# Nanobody substitutions against a DUF4304 protein

A phenylalanine on the target's first helix sat in the middle of the binding site, between the N-terminal tail and a second helix bearing both hydrophobic and charged side chains. The target was a DUF4304 domain-containing protein from the Parcubacteria group, and the binder was a 118-residue nanobody. All structures and binding outcomes here were computed, not measured.

Target sequence: MAITKQFKDQLIKILFGHSTVPRGLFELNEYFRKKGFINFEEKKEDGLFIAVSTNFQYGSIVAHGKNQEELDKNIKDAILTSFEIPSSYVKEANIIKQGTRQNAYALA

Starting nanobody: QVQLQESGGGLVQAGGSLRLSCAASGSTSGLNLAGWYRQAPGKEREFVAAIAFGIITDYADSVKGRFTISRDNAKNTVYLQMNSLKPEDTAVYYCAVGPVRDFEFDYWGQGTQVTVSS

Co-folded model of the target and the binder:
Amino acid sequence: MAITKQFKDQLIKILFGHSTVPRGLFELNEYFRKKGFINFEEKKEDGLFIAVSTNFQYGSIVAHGKNQEELDKNIKDAILTSFEIPSSYVKEANIIKQGTRQNAYALA
Amino acid sequence: QVQLQESGGGLVQAGGSLRLSCAASGSTSGLNLAGWYRQAPGKEREFVAAIAFGIITDYADSVKGRFTISRDNAKNTVYLQMNSLKPEDTAVYYCAVGPVRDFEFDYWGQGTQVTVSS
């Protein structure tokens, strides 16, 4: 069942208007629908964990952290930033790490 | 496959409140359009509220100011807070989800009964 014409017109106006967060969330979801996941290679340098994306279509996503928990958070933030989404929307984006030993990130 | 389970319905006095929940399970990734519809006996199913990406909302005129749709993406759960309930709100309430890109609801719950007594 289709949404109402009024709501569809509202969504189109917002997605193509000045509101970057709804557009960013839309593009994030379309990216992951088409690509599945973003993979990262990790390395440790000078006591810091560094992750660099290996399969991101629009360039490289780079993040660092002092431990794995901080690195995971910063990877999610860097993905959001690549789609112009502020960190305050991390819950709306719902990015998850696929398993505890995988360096792949997807939408839940 | 996606399964939707509504809960929170029941009998309430006019002027009261209820909160409906809709838990989604299965292959829910990318289903960022959610909504509530209702159907009273002998009537067609009618739109109540919709939400996209957990942030963009729309409401039927008959419920504006009284009902609030929200979504917790981490729990895959859509909510409908219903305040100032009236007897004409009596209906079976259905939740639905789908992808925003199609502007359609692909998956529907079984419904939960809301009865508002005068």

Numbering runs sequentially along each chain and follows no antibody scheme. Each round made substitutions in the baseline, meaning the best design up to that point, and was compared with it.

## Round 1: P99Y

Binder P99, in CDR3, had no steady contact with the target. With P99Y in place, the binder was predicted to outperform the baseline, and the substitution was kept. The tyrosine found no steady partner either, so its contacts did not explain the gain. Removing proline may have let the loop settle differently. Elsewhere, binder D58 and N73 gained hydrogen bonds to target Q6 and the K91 backbone, respectively.

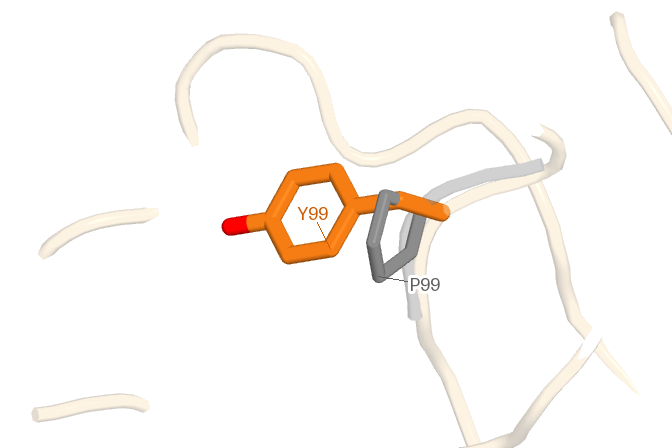
P99Y, with the old side chain gray and the new one orange; target residues, blue in these close-ups, were too distant to draw. Only one of the repeated predictions is pictured each time, with dashes for its possible hydrogen bonds; the text goes by what most predictions agree on, which may be fewer bonds.

## Round 2: R101Y

Binder R101, in CDR3, lay against target F26, E30 and R33, forming a salt bridge with E30 while close to the like charge of R33. The R101Y form was predicted to grip the target far less tightly and was dropped. It could not be placed reliably. A rigid, bulky ring may have fitted poorly where a flexible chain had lain.

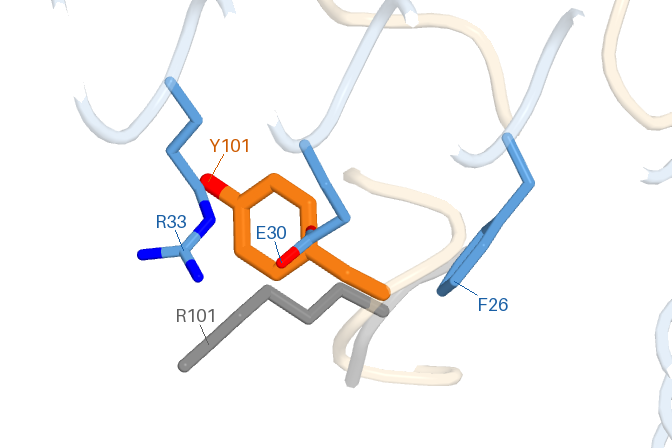
R101Y beside target F26, E30 and R33.

## Round 3: N32I+I56E

Binder N32, in CDR1, hydrogen-bonded to target N29, while I56, in CDR2, rested on target L11, I14 and P22. The predicted affinity conferred by N32I+I56E trailed the baseline's by a wide margin, and the pair was discarded. No dependable pose emerged. Losing a hydrogen bond or putting charge on a hydrophobic patch could each have contributed.

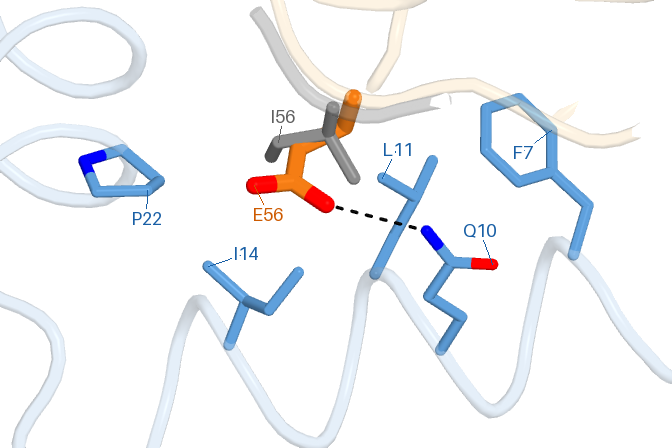
I56E among target F7, Q10, L11, I14 and P22.

## Round 4: I51M+D58Y

In the binder's CDR2, I51 only grazed target F7, while D58 touched F7 and hydrogen-bonded to target Q6. With I51M+D58Y in place, the binder outperformed the baseline in the prediction, and both substitutions were carried forward.

M51 remained marginal, whereas Y58 lay against Q6 and F7. Binder G30 also gained a backbone hydrogen bond with target A108. An aromatic ring plausibly suited F7 better than a carboxylate did, though this round did not separate the two substitutions.

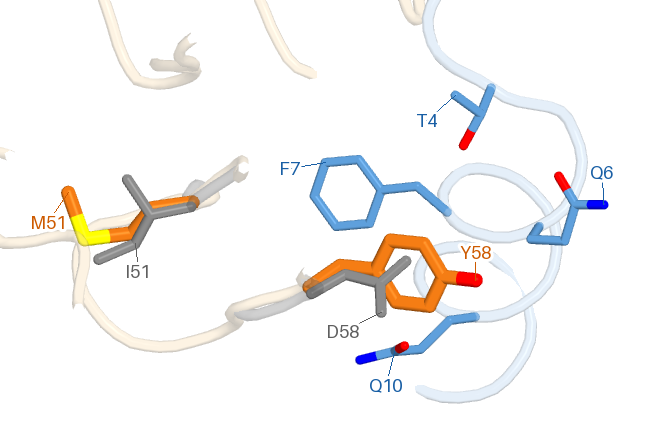
D58Y and I51M with target T4, Q6, F7 and Q10.

## Round 5: L33A

Binder L33, in CDR1, leaned on target F7. The L33A form was expected to hold the target much less tightly and was not kept. Its position on the target was uncertain. Alanine was probably too short to cover the phenyl ring, leaving a gap in the hydrophobic center.

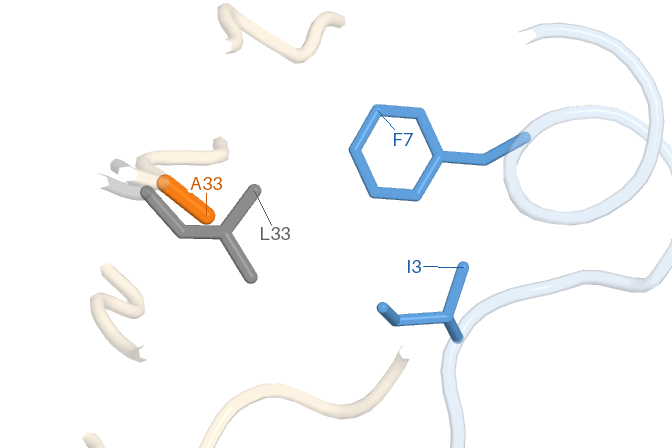
L33A next to target I3 and F7.

## Round 6: G30E

Binder G30, in CDR1, shared a backbone hydrogen bond with target A108. The computed affinity with G30E fell far below the baseline's, so glycine stayed. No convincing complex was obtained. Such a close backbone approach may have required glycine's flexibility or its lack of a side chain.

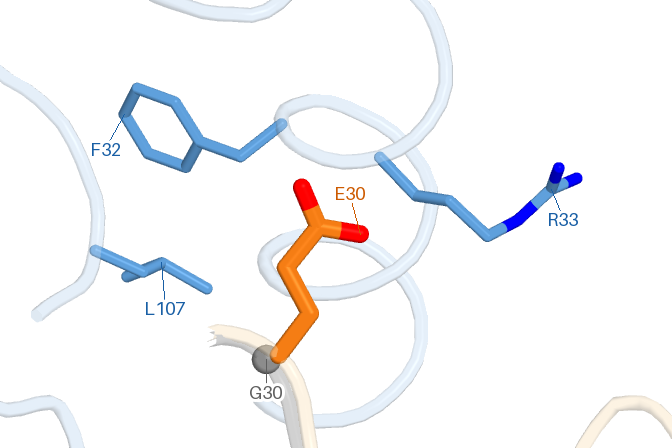
Binder G30E near target F32, R33 and L107.

## Round 7: I56V+T57G

In the binder's CDR2, I56 covered target L11, I14 and P22, and T57 just brushed target Q10. With I56V+T57G in place, the binder was predicted to underperform the baseline severely, and neither was retained. The pose was unresolved. Valine may have underfilled the patch, glycine may have loosened the loop, or both.

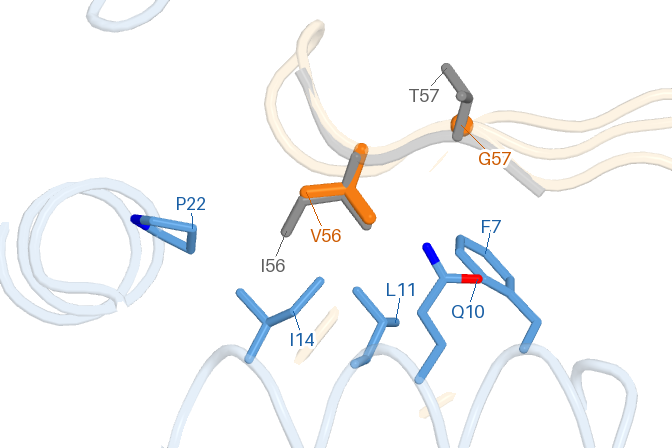
I56V and T57G with target F7, Q10, L11, I14 and P22.

## Round 8: N32S+I56E

Binder N32 supplied the hydrogen bond to target N29, and I56 the packing against target L11, I14 and P22. The N32S+I56E form had a far weaker predicted grip and was set aside.

S32 hardly reached N29. E56 hydrogen-bonded to target Q10 and stayed against L11 and I14, but left P22, and binder G30 lost its bond to target A108. One new polar contact probably could not repay the cost of shielding a carboxylate from water, although serine may have shared the blame.

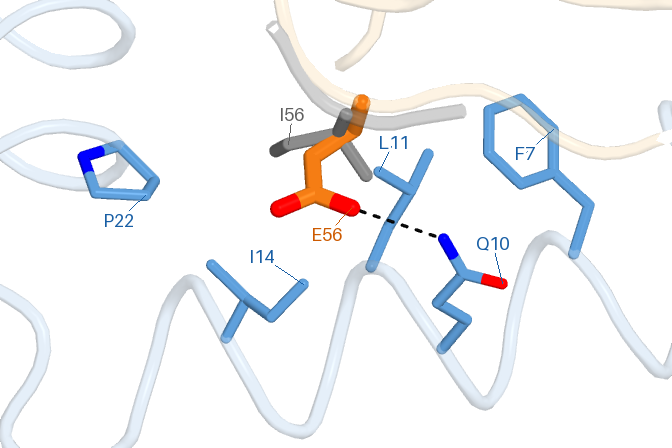
I56E facing target F7, Q10, L11, I14 and P22.

## Round 9: F53L+E104Y

Binder F53, in CDR2, nestled against target L25, F26 and N29, while E104, in CDR3, skimmed target M1, A2 and I3. The predicted affinity conferred by F53L+E104Y roughly equaled that of the baseline, which stayed unchanged.

L53 contacted target P22, L25 and F26, apparently preserving the hydrophobic fit. Y104 lay on M1 and A2 and hydrogen-bonded to the M1 backbone, but the bond between binder G30 and target A108 disappeared. Gains and losses may have canceled.

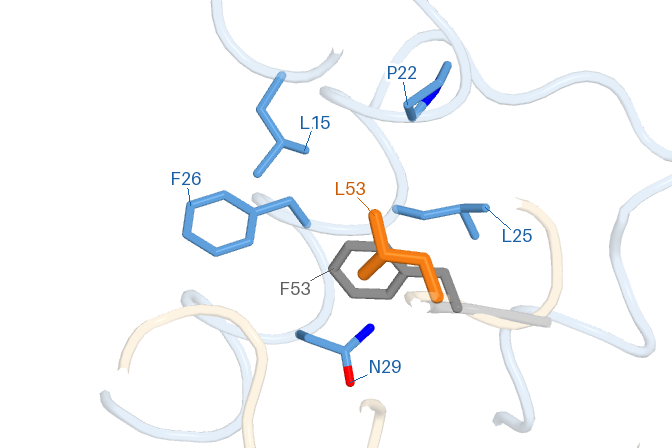
F53L among target L15, P22, L25, F26 and N29.

## Round 10: F53R+F105L

Binder F53 contacted target L25, F26 and N29. Binder F105, in CDR3, touched target I3 and made a backbone hydrogen bond with M1. With F53R+F105L in place, the modelled binder greatly underperformed the baseline, and the pair was dropped. There was no reliable pose to inspect. Charge on a hydrophobic surface was one likely cost, and reduced cover for I3 another.

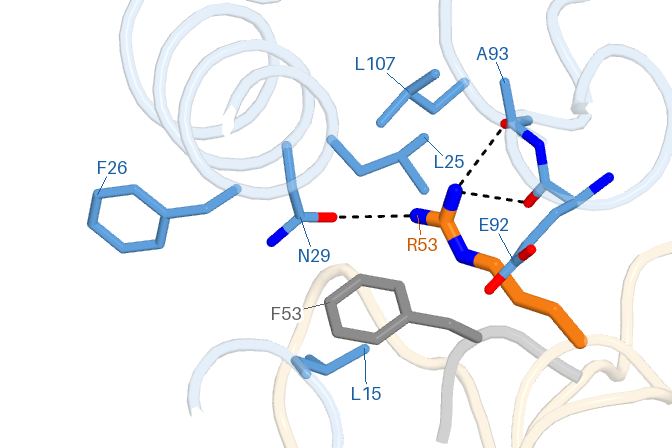
F53R with nearby target residues, including L15, L25, F26, N29 and E92.

## Round 11: L33R+I55W

Binder L33 touched target F7, and I55, in CDR2, sat among target P22, L25, Y89 and E92. The L33R+I55W form was predicted to bind far less tightly and was rejected. Its placement remained doubtful. Arginine may have buried a charge beside F7, while tryptophan may have overfilled the space isoleucine occupied.

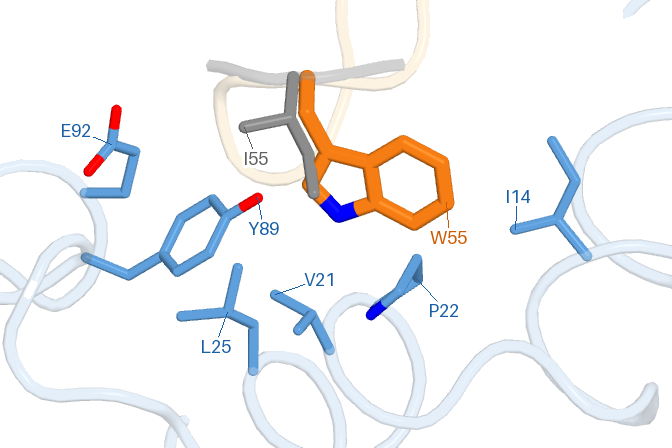
I55W laid onto the earlier design's pose, with target I14, V21, P22, L25, Y89 and E92.

## Round 12: R101Q+F103L

In the binder's CDR3, R101 paired with target E30 beside R33. F103 fitted among target I3, K8, L11 and I12, with a backbone hydrogen bond to I3. The expected affinity with R101Q+F103L lagged far behind the baseline's, and both were discarded.

Q101 hydrogen-bonded to E30 and touched target F26. L103 kept only L11 and I12 and lost the backbone bond, while CDR2 contacts also shifted. The smaller leucine probably weakened an anchor, though it was never tested alone.

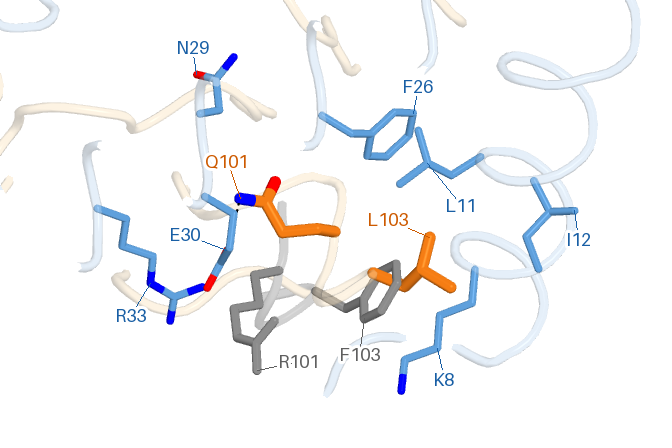
F103L and R101Q with target K8, L11, I12, F26, E30 and R33.

## Round 13: T28Y+F53L

Binder T28, in CDR1, lightly touched target A108, and F53 rested on target L25, F26 and N29. With T28Y+F53L in place, the binder was predicted to fall well short of the baseline, which stood. No trustworthy pose was found. Since F53L had been tolerated alongside E104Y, crowding by Y28 was a plausible cause, but E104Y might have masked a cost of leucine.

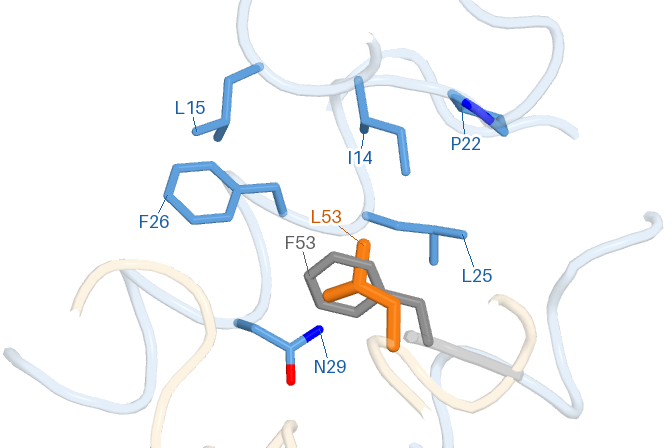
F53L near target I14, L15, P22, L25, F26 and N29.

## Round 14: N32Y

Binder N32 hydrogen-bonded to target N29. The N32Y form gripped far less tightly in the prediction and was not adopted. Tyrosine lay against target N29 and L107 and bonded to the A93 backbone. However, the N29 hydrogen bond was gone, as was one from binder R71 to the backbone of target E92. The ring may have made its new contacts by displacing better ones.

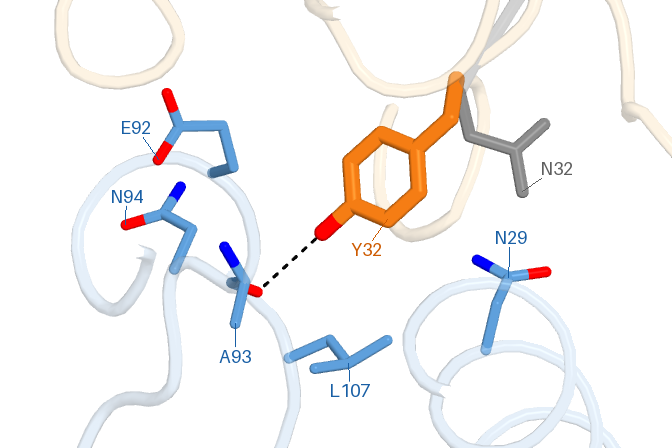
N32Y with target N29, E92, A93, N94 and L107.

## Round 15: S29F+Y99R

Binder S29, in CDR1, hydrogen-bonded to the backbone of target L107, while Y99, in CDR3, had no steady partner. The computed affinity conferred by S29F+Y99R trailed the baseline's badly, and the pair was dropped. The complex was poorly defined. Phenylalanine removed a hydrogen-bonding hydroxyl, and arginine may have been repelled by target R33.

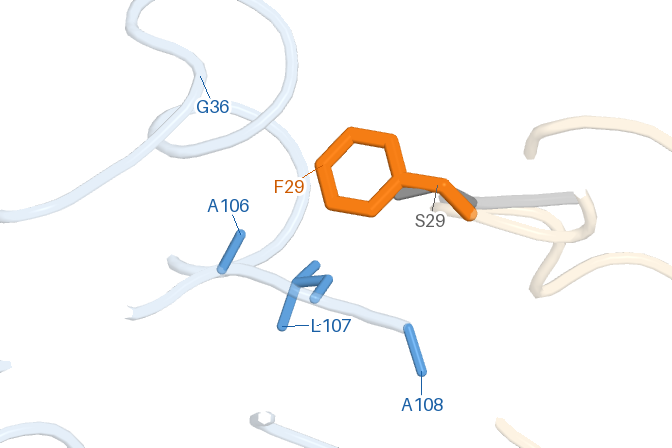
S29F beside target G36, A106, L107 and A108.

## Round 16: T57I+R101A

Binder T57 grazed target Q10, and R101 formed its salt bridge with target E30 close to R33. With T57I+R101A in place, the binder was predicted to outperform the baseline, and both were carried forward.

I57 still only grazed Q10, and A101 touched E30. Binder L33 and A52 gained contacts with target I3 and L11, respectively, and binder I55 shifted from target P22 and L25 to V21. The salt bridge was evidently dispensable here. Relief of repulsion from R33 may have helped, as may isoleucine's preference for an extended backbone; neither substitution was isolated.

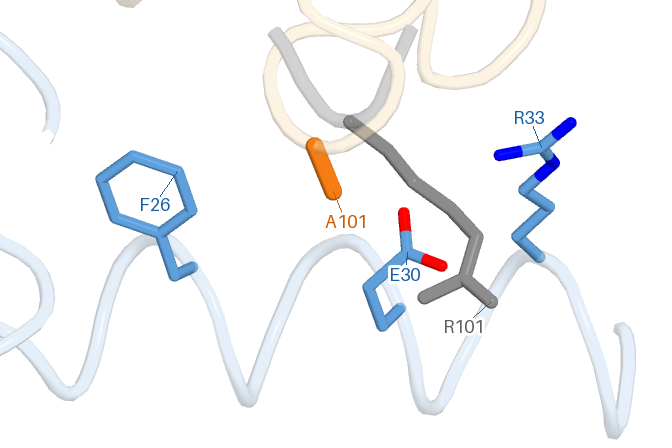
R101A beside target F26, E30 and R33.

## Round 17: M51D+A52D

In the binder's CDR2, M51 brushed target F7 and A52 sat against target L11. The M51D+A52D form was expected to grip much less tightly and was discarded. It yielded no credible pose. Adjacent carboxylates were probably costly to bury against this nonpolar helix face, and may have destabilized the nanobody itself.

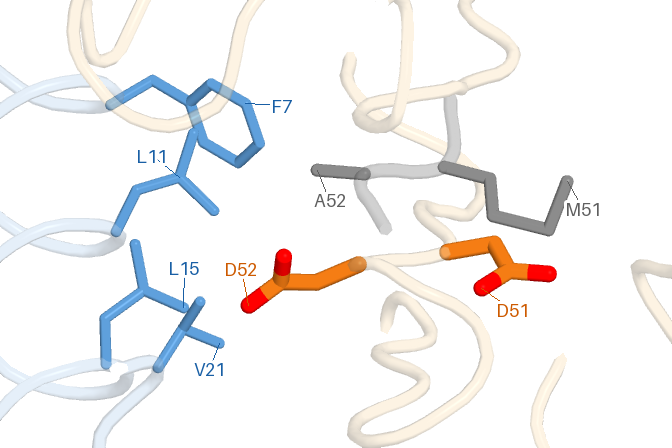
A52D and M51D with target F7, L11, L15 and V21.

## Round 18: Y58T

Binder Y58 lay across target Q6 and F7. The predicted affinity conferred by Y58T trailed that of the baseline, so tyrosine stayed. T58 kept F7 and hydrogen-bonded to target Q10 but lost Q6. Binder A52 and F103 also lost contact with target L11 and F26, respectively. The ring's broad surface seemed to be worth more than the added hydrogen bond.

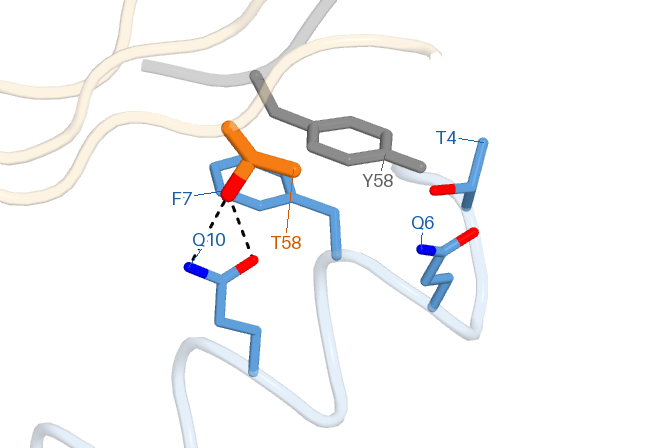
Y58T with target T4, Q6, F7 and Q10.

## Round 19: F53G

Binder F53 filled the space beside target L25, F26 and N29. With F53G in place, the binder was predicted to underperform the baseline by a large margin, and phenylalanine was retained. The variant could not be positioned with confidence. Glycine likely left the hydrophobic patch uncovered and made CDR2 more mobile.

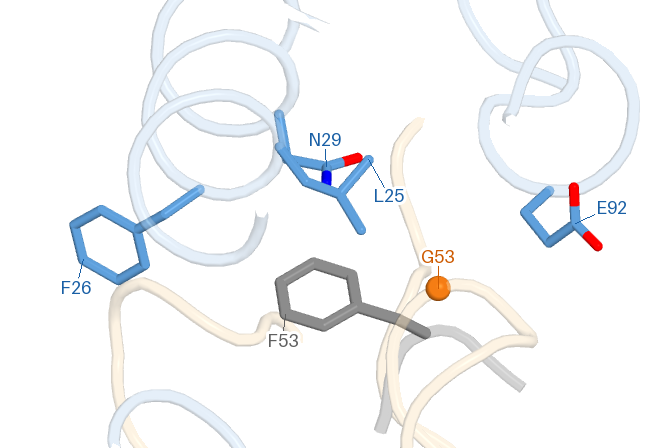
F53G near target L25, F26, N29 and E92.

## The resulting design

The best design came from round 16 and carried I51M+T57I+D58Y+P99Y+R101A. It was predicted to bind far better than the starting nanobody, with a confidently modelled interface. In it, binder Y99 lay against target R33, which also formed a salt bridge with binder D102.

Final nanobody: QVQLQESGGGLVQAGGSLRLSCAASGSTSGLNLAGWYRQAPGKEREFVAAMAFGIIIYYADSVKGRFTISRDNAKNTVYLQMNSLKPEDTAVYYCAVGYVADFEFDYWGQGTQVTVSS

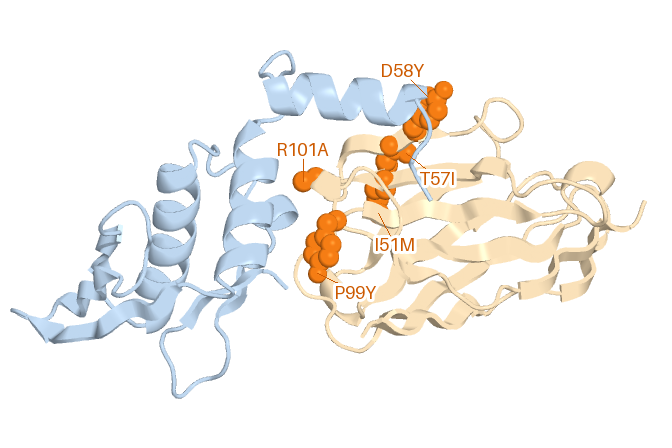
The whole final complex, with the target pale blue, the binder pale orange and side chains that differ from the start as orange spheres.

## What this target wants from a binder

The predictions favored well-fitted hydrophobic side chains over the target's helices: binder L33 on target I3 and F7, I56 on L11 and I14, F53 on L25 and F26, and F103 among I3, K8, L11 and I12. Leucine served at binder position 53 in only one of two pairings. At position 58, tyrosine against target Q6 and F7 was preferred to a small hydrogen-bonding residue.

Around that core, the favored designs held both ends of the target through its backbone. Binder F103 and F105 bonded to target I3 and M1, and the small S29 and G30 bonded to target L107 and A108. Asparagine remained the best-supported choice at binder position 32. Near target E30 and R33, the best prediction had alanine at binder position 101, flanked by Y99 and an acidic D102 that engaged R33.

The predictions argued against cutting binder L33 or F53 down to tiny residues, placing tyrosine at 32 or 101, or putting glutamate at 30. Every variant that added charge at binder position 33, 51, 52, 53 or 56 also fared far worse, although each carried two substitutions.